# Side-chain swaps in a nanobody against a nuclear transport factor 2 family protein

The target is a nuclear transport factor 2 family protein from Bacteroidota.

Target sequence: MKKLFTILFLSITTIALAQTDHEQIKTTINQVFDGMRKNDTTLIRQVLYPSCFLKSIIKDKNGEVKLQEDPISGWLKSVGTKREGVVLDERLTAYDIKIDGEMAIAWTPYEFYINDKFNHCGVDVFTLIKTDKGWKIAGIVDTRRKENCK

Starting nanobody, numbered sequentially along the chain: EVQLVESGGGLVQPGGSLRLSCAASGFEVLISTVSWVRQAPGKGLEWIGRIRLGGSTDYNPSLKSLVTISRDNSKNTLYLQMNSLRAEDTATYYCAKSKLRYLLFAIIDGPIEYWGQGTTVTVSS

Predicted starting complex, target first:
């Protein structure tokens, strides 16, 4: 095997081993959900950017649209809590990812199941930043509804 | 339709014990948060405690030693065990279902959204 073959193999291996930004963003998002399924907040924290925000668009009792913000610490505490006899599963049904350099946004429709029974659906929107440690989630905004879930 | 029906109230002597039941329909108690709340005559609502998804419980610290909340998932029923009852425990007792907030796979308890009709406990000689 000549040095030229080794150089060519490294080039092919580098291209084959280097994930695209699109694939890295999917992996980053999936690590959040893997951590949620395992109640593993360490796994989730690895992919959160400092001061990551968490917001929901909701309707109040009067039908008025509101933006609700929740502390990440409260969310992580809830995710890290095991609940005997209860299996929570949020299933992403698609990824629509837009990338501009070190910024990305992901539009991810989801369905939420409790003990394999459908509970609700919505969209998770992720804002991501590319750092020297890889892609990190800088913010999450979601919606939820029980109807029009296709 | 969501319904909660309390039962087991009545007259009990001081120092006695009583178990209240809350029969639930239209939802599963296993995957819900349900509170017990009481209202003494002429007084405001006093939160007793709750049972959360998966069975963990939280109690009002002032009542913790006197009450136990439990459930039977197969009967879709919750219970409030009360011991060492005193006259000040005379009240109408309600079970109440909280709205659950879903936040990116997390479940967080919201405000109470459904109330039972209540069952009256009278502690008297």
């Amino acid at each position: 095997m000549k040095k030229l073959f080794t150089i060519l193999f490294l080039s092919i291996t580098t291209i084959a081993l280097a994930q695209t930004d699109h694939e890295q963003i999917k992996t980053t998002i999936n690590q959040v959900f893997d951590g949620m399924r395992k109640n593993d907040t360490t796994l989730i924290r690895q992919v959160l950017y400092p001061s990551c925000f968490l917001k929901s668009i909701i309707k109040d009792k009067n039908g008025e649209v509101k933006l609700q913000e929740d502390p990440i610490s409260g969310w992580l505490k809830s995710v890290g809590t095991k609940r005997e006899g209860v299996v929570l599963d949020e299933r992403l049904t698609a990824y629509d990812i837009k990338i501009d350099g070190e910024m990305a946004i992901a539009w991810t429709p989801y369905e939420f199941y409790i003990n394999d029974k459908f509970n609700h659906c919505g969209v998770d929107v992720f804002t991501l930043i590319k750092t020297d440690k890889g892609w990190k989630i800088a913010g999450i905004v979601d919606t939820r509804r029980k109807e029009n879930c296709k | 339709e969501v319904q909660l029906v309390e039962s087991g109230g009545g007259l009990v002597q001081p120092g006695g014990s009583l178990r209240l039941s809350c029969a639930a329909s239209g939802f599963e108690v296993l995957i819900s948060t349900v509170s017990w709340v009481r209202q003494a005559p002429g007084k405001g609502l006093e939160w007793i405690g709750r049972i959360r998804l998966g069975g963990s419980t939280d109690y009002n610290p002032s009542l913790k030693s006197l009450v136990t909340i439990s459930r039977d998932n197969s009967k879709n029923t919750l219970y409030l065990q009360m011991n060492s009852l005193r006259a000040e425990d005379t009240a109408t007792y309600y079970c109440a279902k909280s709205k659950l907030r879903y936040l990116l796979f997390a479940i967080i308890d919201g405000p109470i959204e459904y109330w039972g009709q209540g069952t009256t406990v009278t502690v008297s000689s």

Every complex described here is a computed model, and every binding outcome is a prediction drawn from such models.

## F105G

Problem: What happens when Phe105, in the binder's CDR3 loop, becomes glycine?

Solution: The calculation strongly favors the swap. Phe105 rests against target Met36 and Glu90, whereas glycine keeps only the backbone hydrogen bond to Glu90. Lost contacts do not explain a gain, but perhaps the large nonpolar ring fits poorly beside that acid. This variant becomes the current lead.

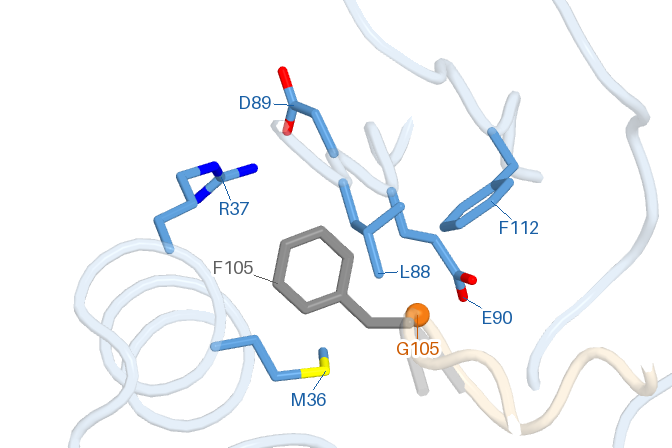
F105G near target Met36 and Glu90, with the old side chain gray, the new residue orange and target residues blue. Here and below, any dashes link polar atoms that lie close in one sampled model; a bond that most other predictions lack is treated as absent in the text.

## G54W and Y102L

Problem: How does the binder fare with tryptophan for CDR2 Gly54 and leucine for CDR3 Tyr102?

Solution: The pair is computed to be highly unfavorable. Gly54 only grazes the target, while Tyr102 lies against target Phe112, Asn119, His120 and Arg144. The variant cannot be placed reliably, so neither added bulk nor the missing tyrosine ring can be singled out.

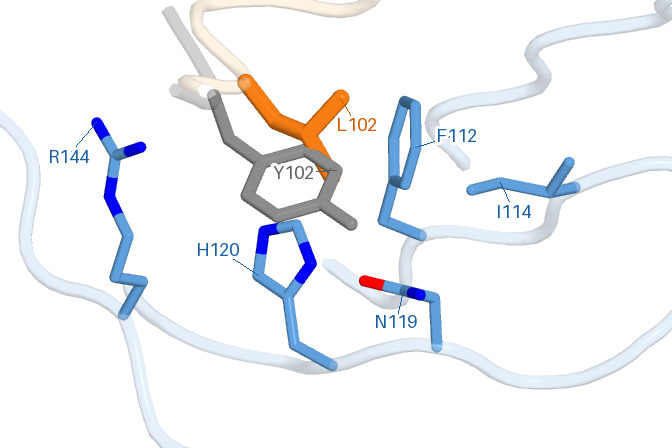
Y102L with target Phe112, Asn119, His120 and Arg144.

## I107V

Problem: Does shortening CDR3 Ile107 to valine matter?

Solution: The computed effect is neutral, and isoleucine stays. Valine, also branched and nonpolar, preserves the contact with target Leu88 and the backbone hydrogen bond to Ser78, though the one to Arg83 disappears.

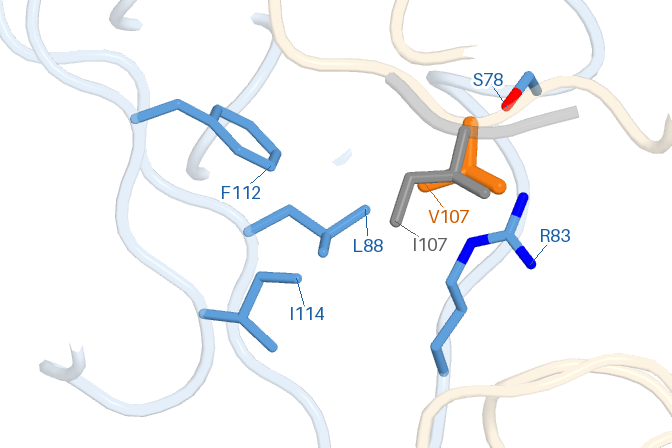
I107V beside target Ser78, Arg83 and Leu88.

## G105S and I108L

Problem: What if CDR3 takes serine at 105 and leucine at 108?

Solution: This variant is disfavored by the calculation. Ser105 keeps the backbone bond to target Glu90 and reaches Met36, while Leu108 brushes target Ser78 just as isoleucine does. Binder Ile31 loses target Val86, but the contacts identify no clear cause.

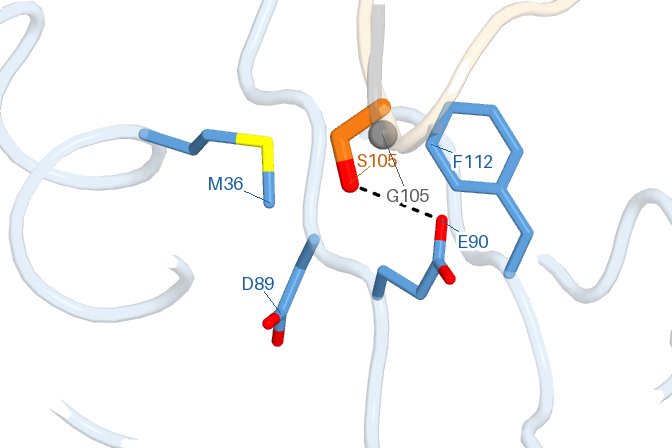
G105S near target Met36 and Glu90.

## Y102D

Problem: How does aspartate compare with the binder's Tyr102?

Solution: It is computed to be strongly unfavorable. Aspartate still touches target Phe112 and His120 and gains a salt bridge to Arg144, but loses the hydrogen bond to Asn119 and sits near the acidic Glu90 and Asp142. Repulsion and loss of the aromatic ring probably outweigh the new bridge.

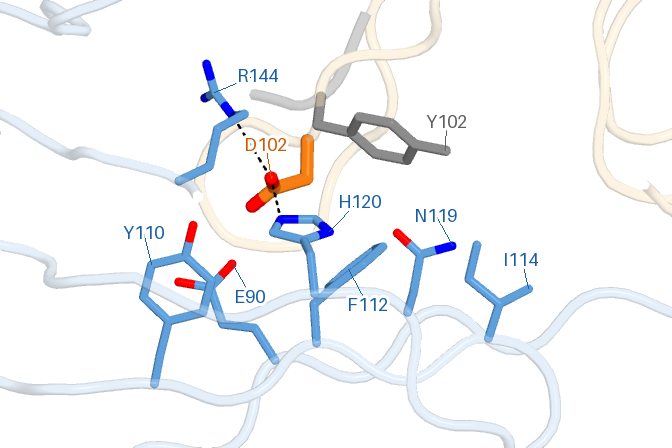
Y102D among target Glu90, Phe112, His120 and Arg144.

## L103V

Problem: What follows from trimming CDR3 Leu103 to valine?

Solution: The calculation shows no real preference, so leucine remains. Both residues meet target Leu54 and Asp70, and valine trades side-chain contact with Trp75 for a backbone hydrogen bond to it. A smaller nonpolar group seems sufficient.

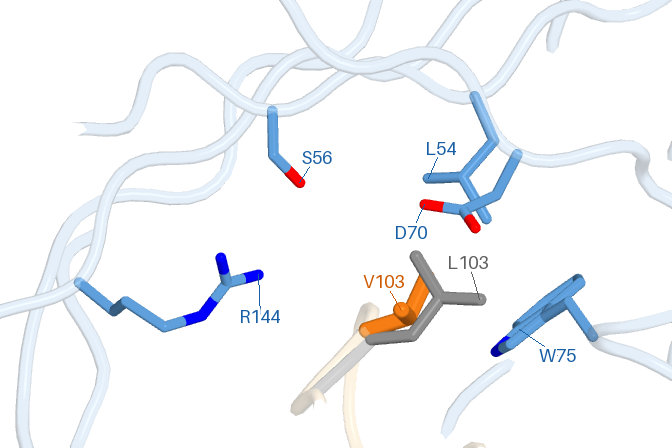
L103V beside target Leu54, Asp70 and Trp75.

## L53V and S56I

Problem: In CDR2, what comes of turning Leu53 into valine and Ser56 into isoleucine?

Solution: Together they are computed to be favorable. Leu53 only skims target Arg83 and Val86, whereas Val53 settles against both and forms a backbone hydrogen bond to Arg83. Ile56 reaches target Thr81, where serine has no lasting partner.

A closer fit to this target loop plausibly explains the gain, even though binder Arg52 now approaches the like-charged Arg83. Neither swap is tested alone, and both join F105G in the current lead.

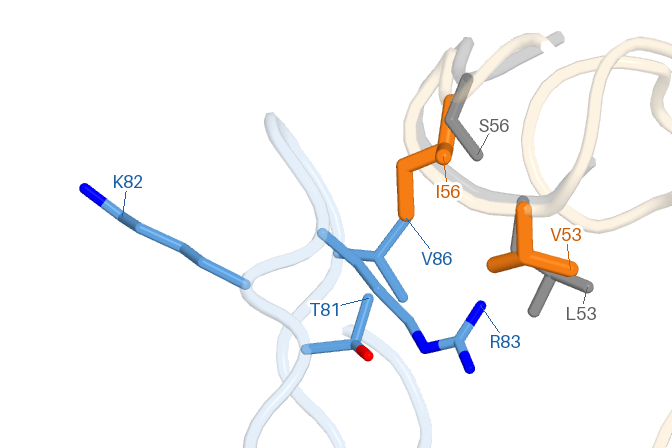
L53V and S56I along target Thr81, Arg83 and Val86.

## I107P

Problem: What does proline do in place of binder Ile107?

Solution: Predicted binding is about unchanged, and the swap is not kept. Like isoleucine, proline contacts target Arg83 and Leu88 and holds the backbone bond to Ser78. Its compact ring appears to serve equally well.

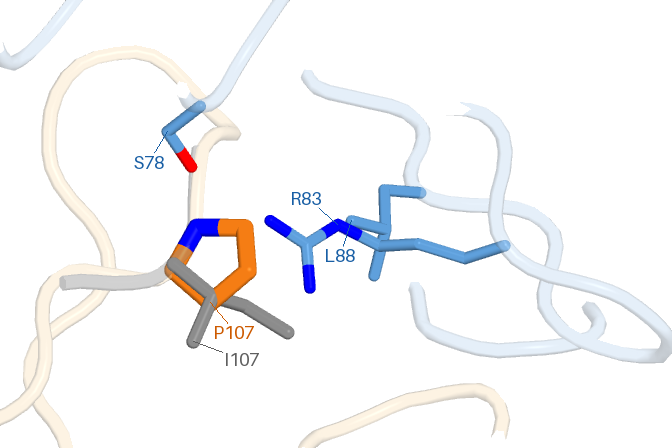
I107P with target Ser78, Arg83 and Leu88.

## L104Y

Problem: How does tyrosine fare in place of CDR3 Leu104?

Solution: The calculation disfavors it. Leucine nestles against target Trp75, Asp124 and Ile140. Tyrosine keeps these, adds Leu54 and Asp142, and hydrogen bonds to the target backbone and Asp142. However, binder Ile56 loses target Thr81, and binder Leu103 loses target Leu54. The larger ring may make its contacts at the expense of others.

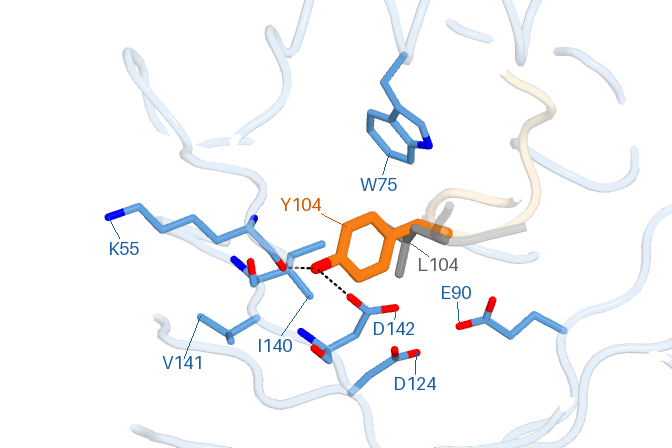
L104Y among target Trp75, Asp124, Ile140 and Asp142.

## S32A and I107P

Problem: What if proline at 107 comes with alanine for CDR1 Ser32?

Solution: The pair is computed to be neutral, leaving the current lead in place. Neither serine nor alanine at 32 engages the target steadily, and proline again reproduces isoleucine's contacts.

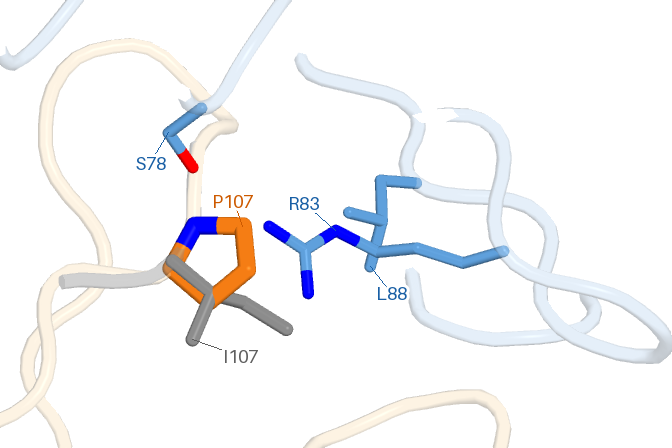
I107P next to target Ser78, Arg83 and Leu88.

## I31L and L103K

Problem: What results from leucine at CDR1 position 31 and lysine at CDR3 position 103?

Solution: The combination is computed to be unfavorable. Leu31 retains target Ile114 and adds Val86. Lys103 keeps leucine's partners and forms salt bridges with target Asp70 and Asp142, but nears the positive Arg144. Binder Gly105 also loses its bond to target Glu90. Repulsion and the cost of stripping water from lysine may contribute, though the two swaps cannot be separated.

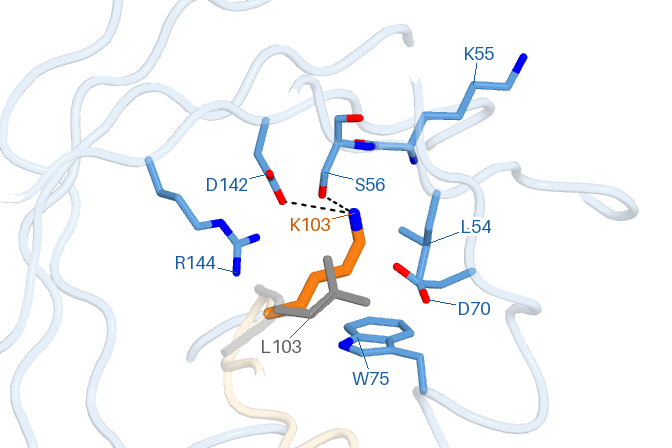
L103K near target Leu54, Asp70, Asp142 and Arg144.

## I107Y

Problem: How does binder position 107 respond to tyrosine?

Solution: Tyrosine is disfavored by the calculation. It meets target Ser78, Arg83 and Leu88 as isoleucine does, so the contacts leave the result unexplained. Since valine and proline are tolerated, the site may prefer a compact side chain.

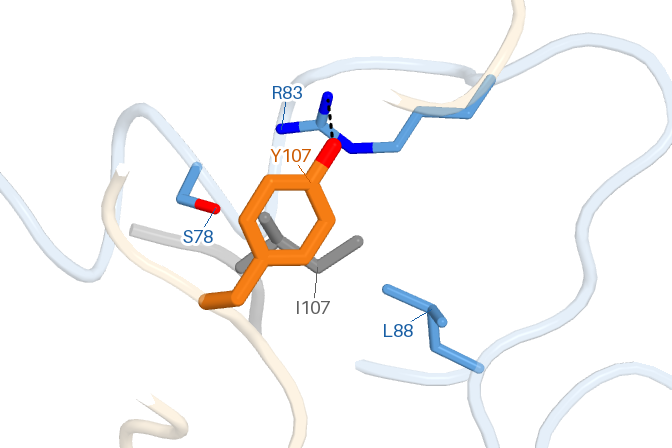
I107Y beside target Ser78, Arg83 and Leu88.

## L30G and I107L

Problem: What happens with glycine for CDR1 Leu30 and leucine for CDR3 Ile107?

Solution: The computed result is unfavorable. Glycine gives up Leu30's contact with target Val86, while Leu107 keeps isoleucine's partners. The missing nonpolar contact is a plausible cause, but altered branching at 107 could also matter.

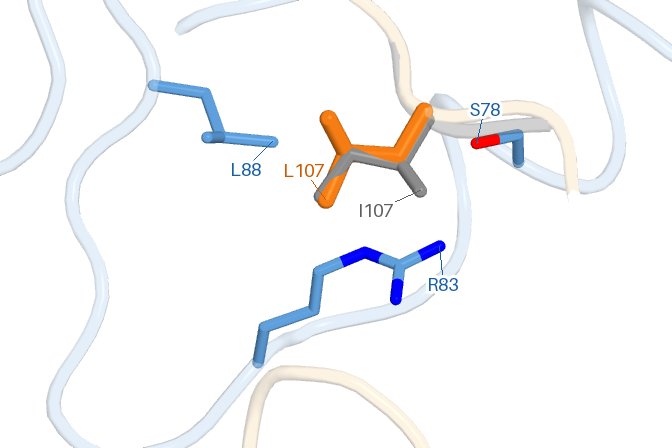
I107L with target Ser78, Arg83 and Leu88.

## G105H

Problem: How does histidine compare with the binder's Gly105?

Solution: It is neither favored nor disfavored by the calculation, and glycine stays. Where glycine offers only a backbone bond, histidine touches target Met36, Leu88, Asp89 and Glu90 and hydrogen bonds to the backbone of Leu88 and Glu90. A ring can evidently fit, perhaps because these polar bonds offset its bulk.

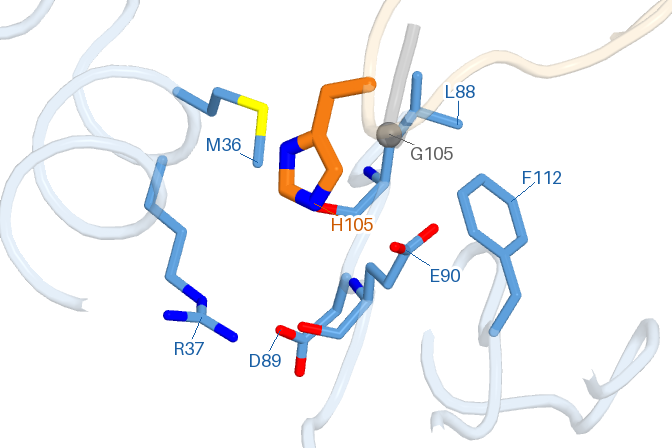
G105H among target Met36, Leu88, Asp89 and Glu90.

## L30F

Problem: What does enlarging binder Leu30 to phenylalanine do?

Solution: The calculation rates the two about equally, so leucine is retained. Either side chain leans on target Val86, suggesting that this contact accepts different nonpolar shapes. Binder Ile56 loses target Thr81 without an evident net cost.

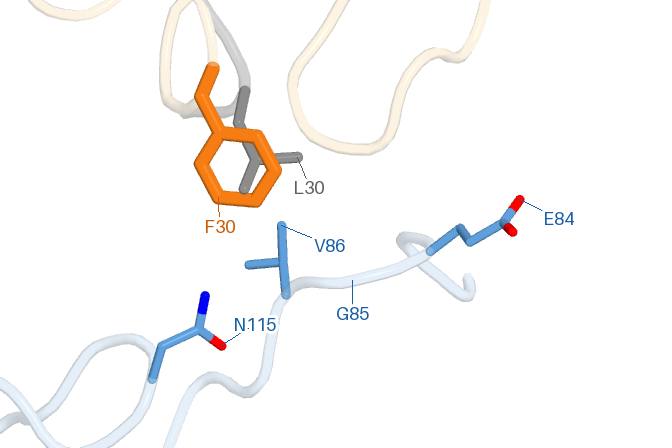
L30F near target Gly85, Val86 and Asn115.

## What this target wants from a binder

The best design overall carries L53V, S56I and F105G. It is strongly favored over the start by the calculation, and its interface is modeled with confidence.

Final sequence: EVQLVESGGGLVQPGGSLRLSCAASGFEVLISTVSWVRQAPGKGLEWIGRIRVGGITDYNPSLKSLVTISRDNSKNTLYLQMNSLRAEDTATYYCAKSKLRYLLGAIIDGPIEYWGQGTTVTVSS

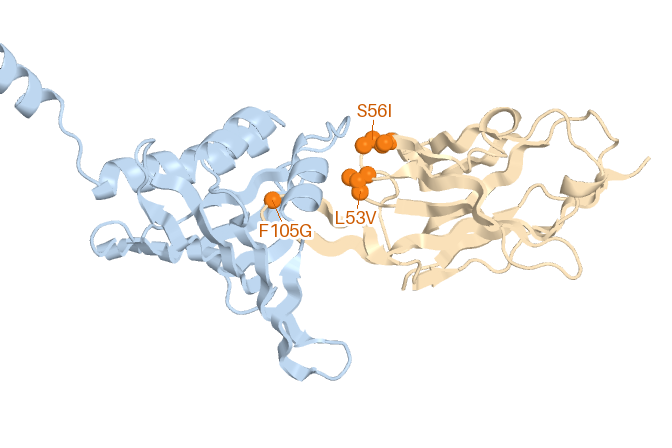
The final complex, with the target pale blue, the binder pale orange and the swaps L53V, S56I and F105G as orange spheres.

The predictions favor an interface carried by CDR3. Arg101 pairs with target Asp70, and Tyr102 sets an aromatic ring against target Phe112, Ile114 and His120. Modest nonpolar side chains suit the nearby positions: leucine or valine at 103 by target Leu54, leucine at 104 by target Trp75 and Ile140, and isoleucine, valine or proline at 107 by target Leu88. Position 105 does best with glycine or histidine, each hydrogen bonding to target Glu90.

Nonpolar residues in the other loops lend support. Binder Val53 and Ile56 cover target Thr81, Arg83 and Val86, leucine or phenylalanine at 30 meets that same valine, and binder Ile31 meets target Ile114.

The predictions argue against aspartate at 102, phenylalanine at 105 and tyrosine at 104 or 107. Leucine at 102, lysine at 103 and glycine at 30 are also suspect, although each appears only in a paired swap. Extra hydrogen bonds or salt bridges do not by themselves improve predicted binding.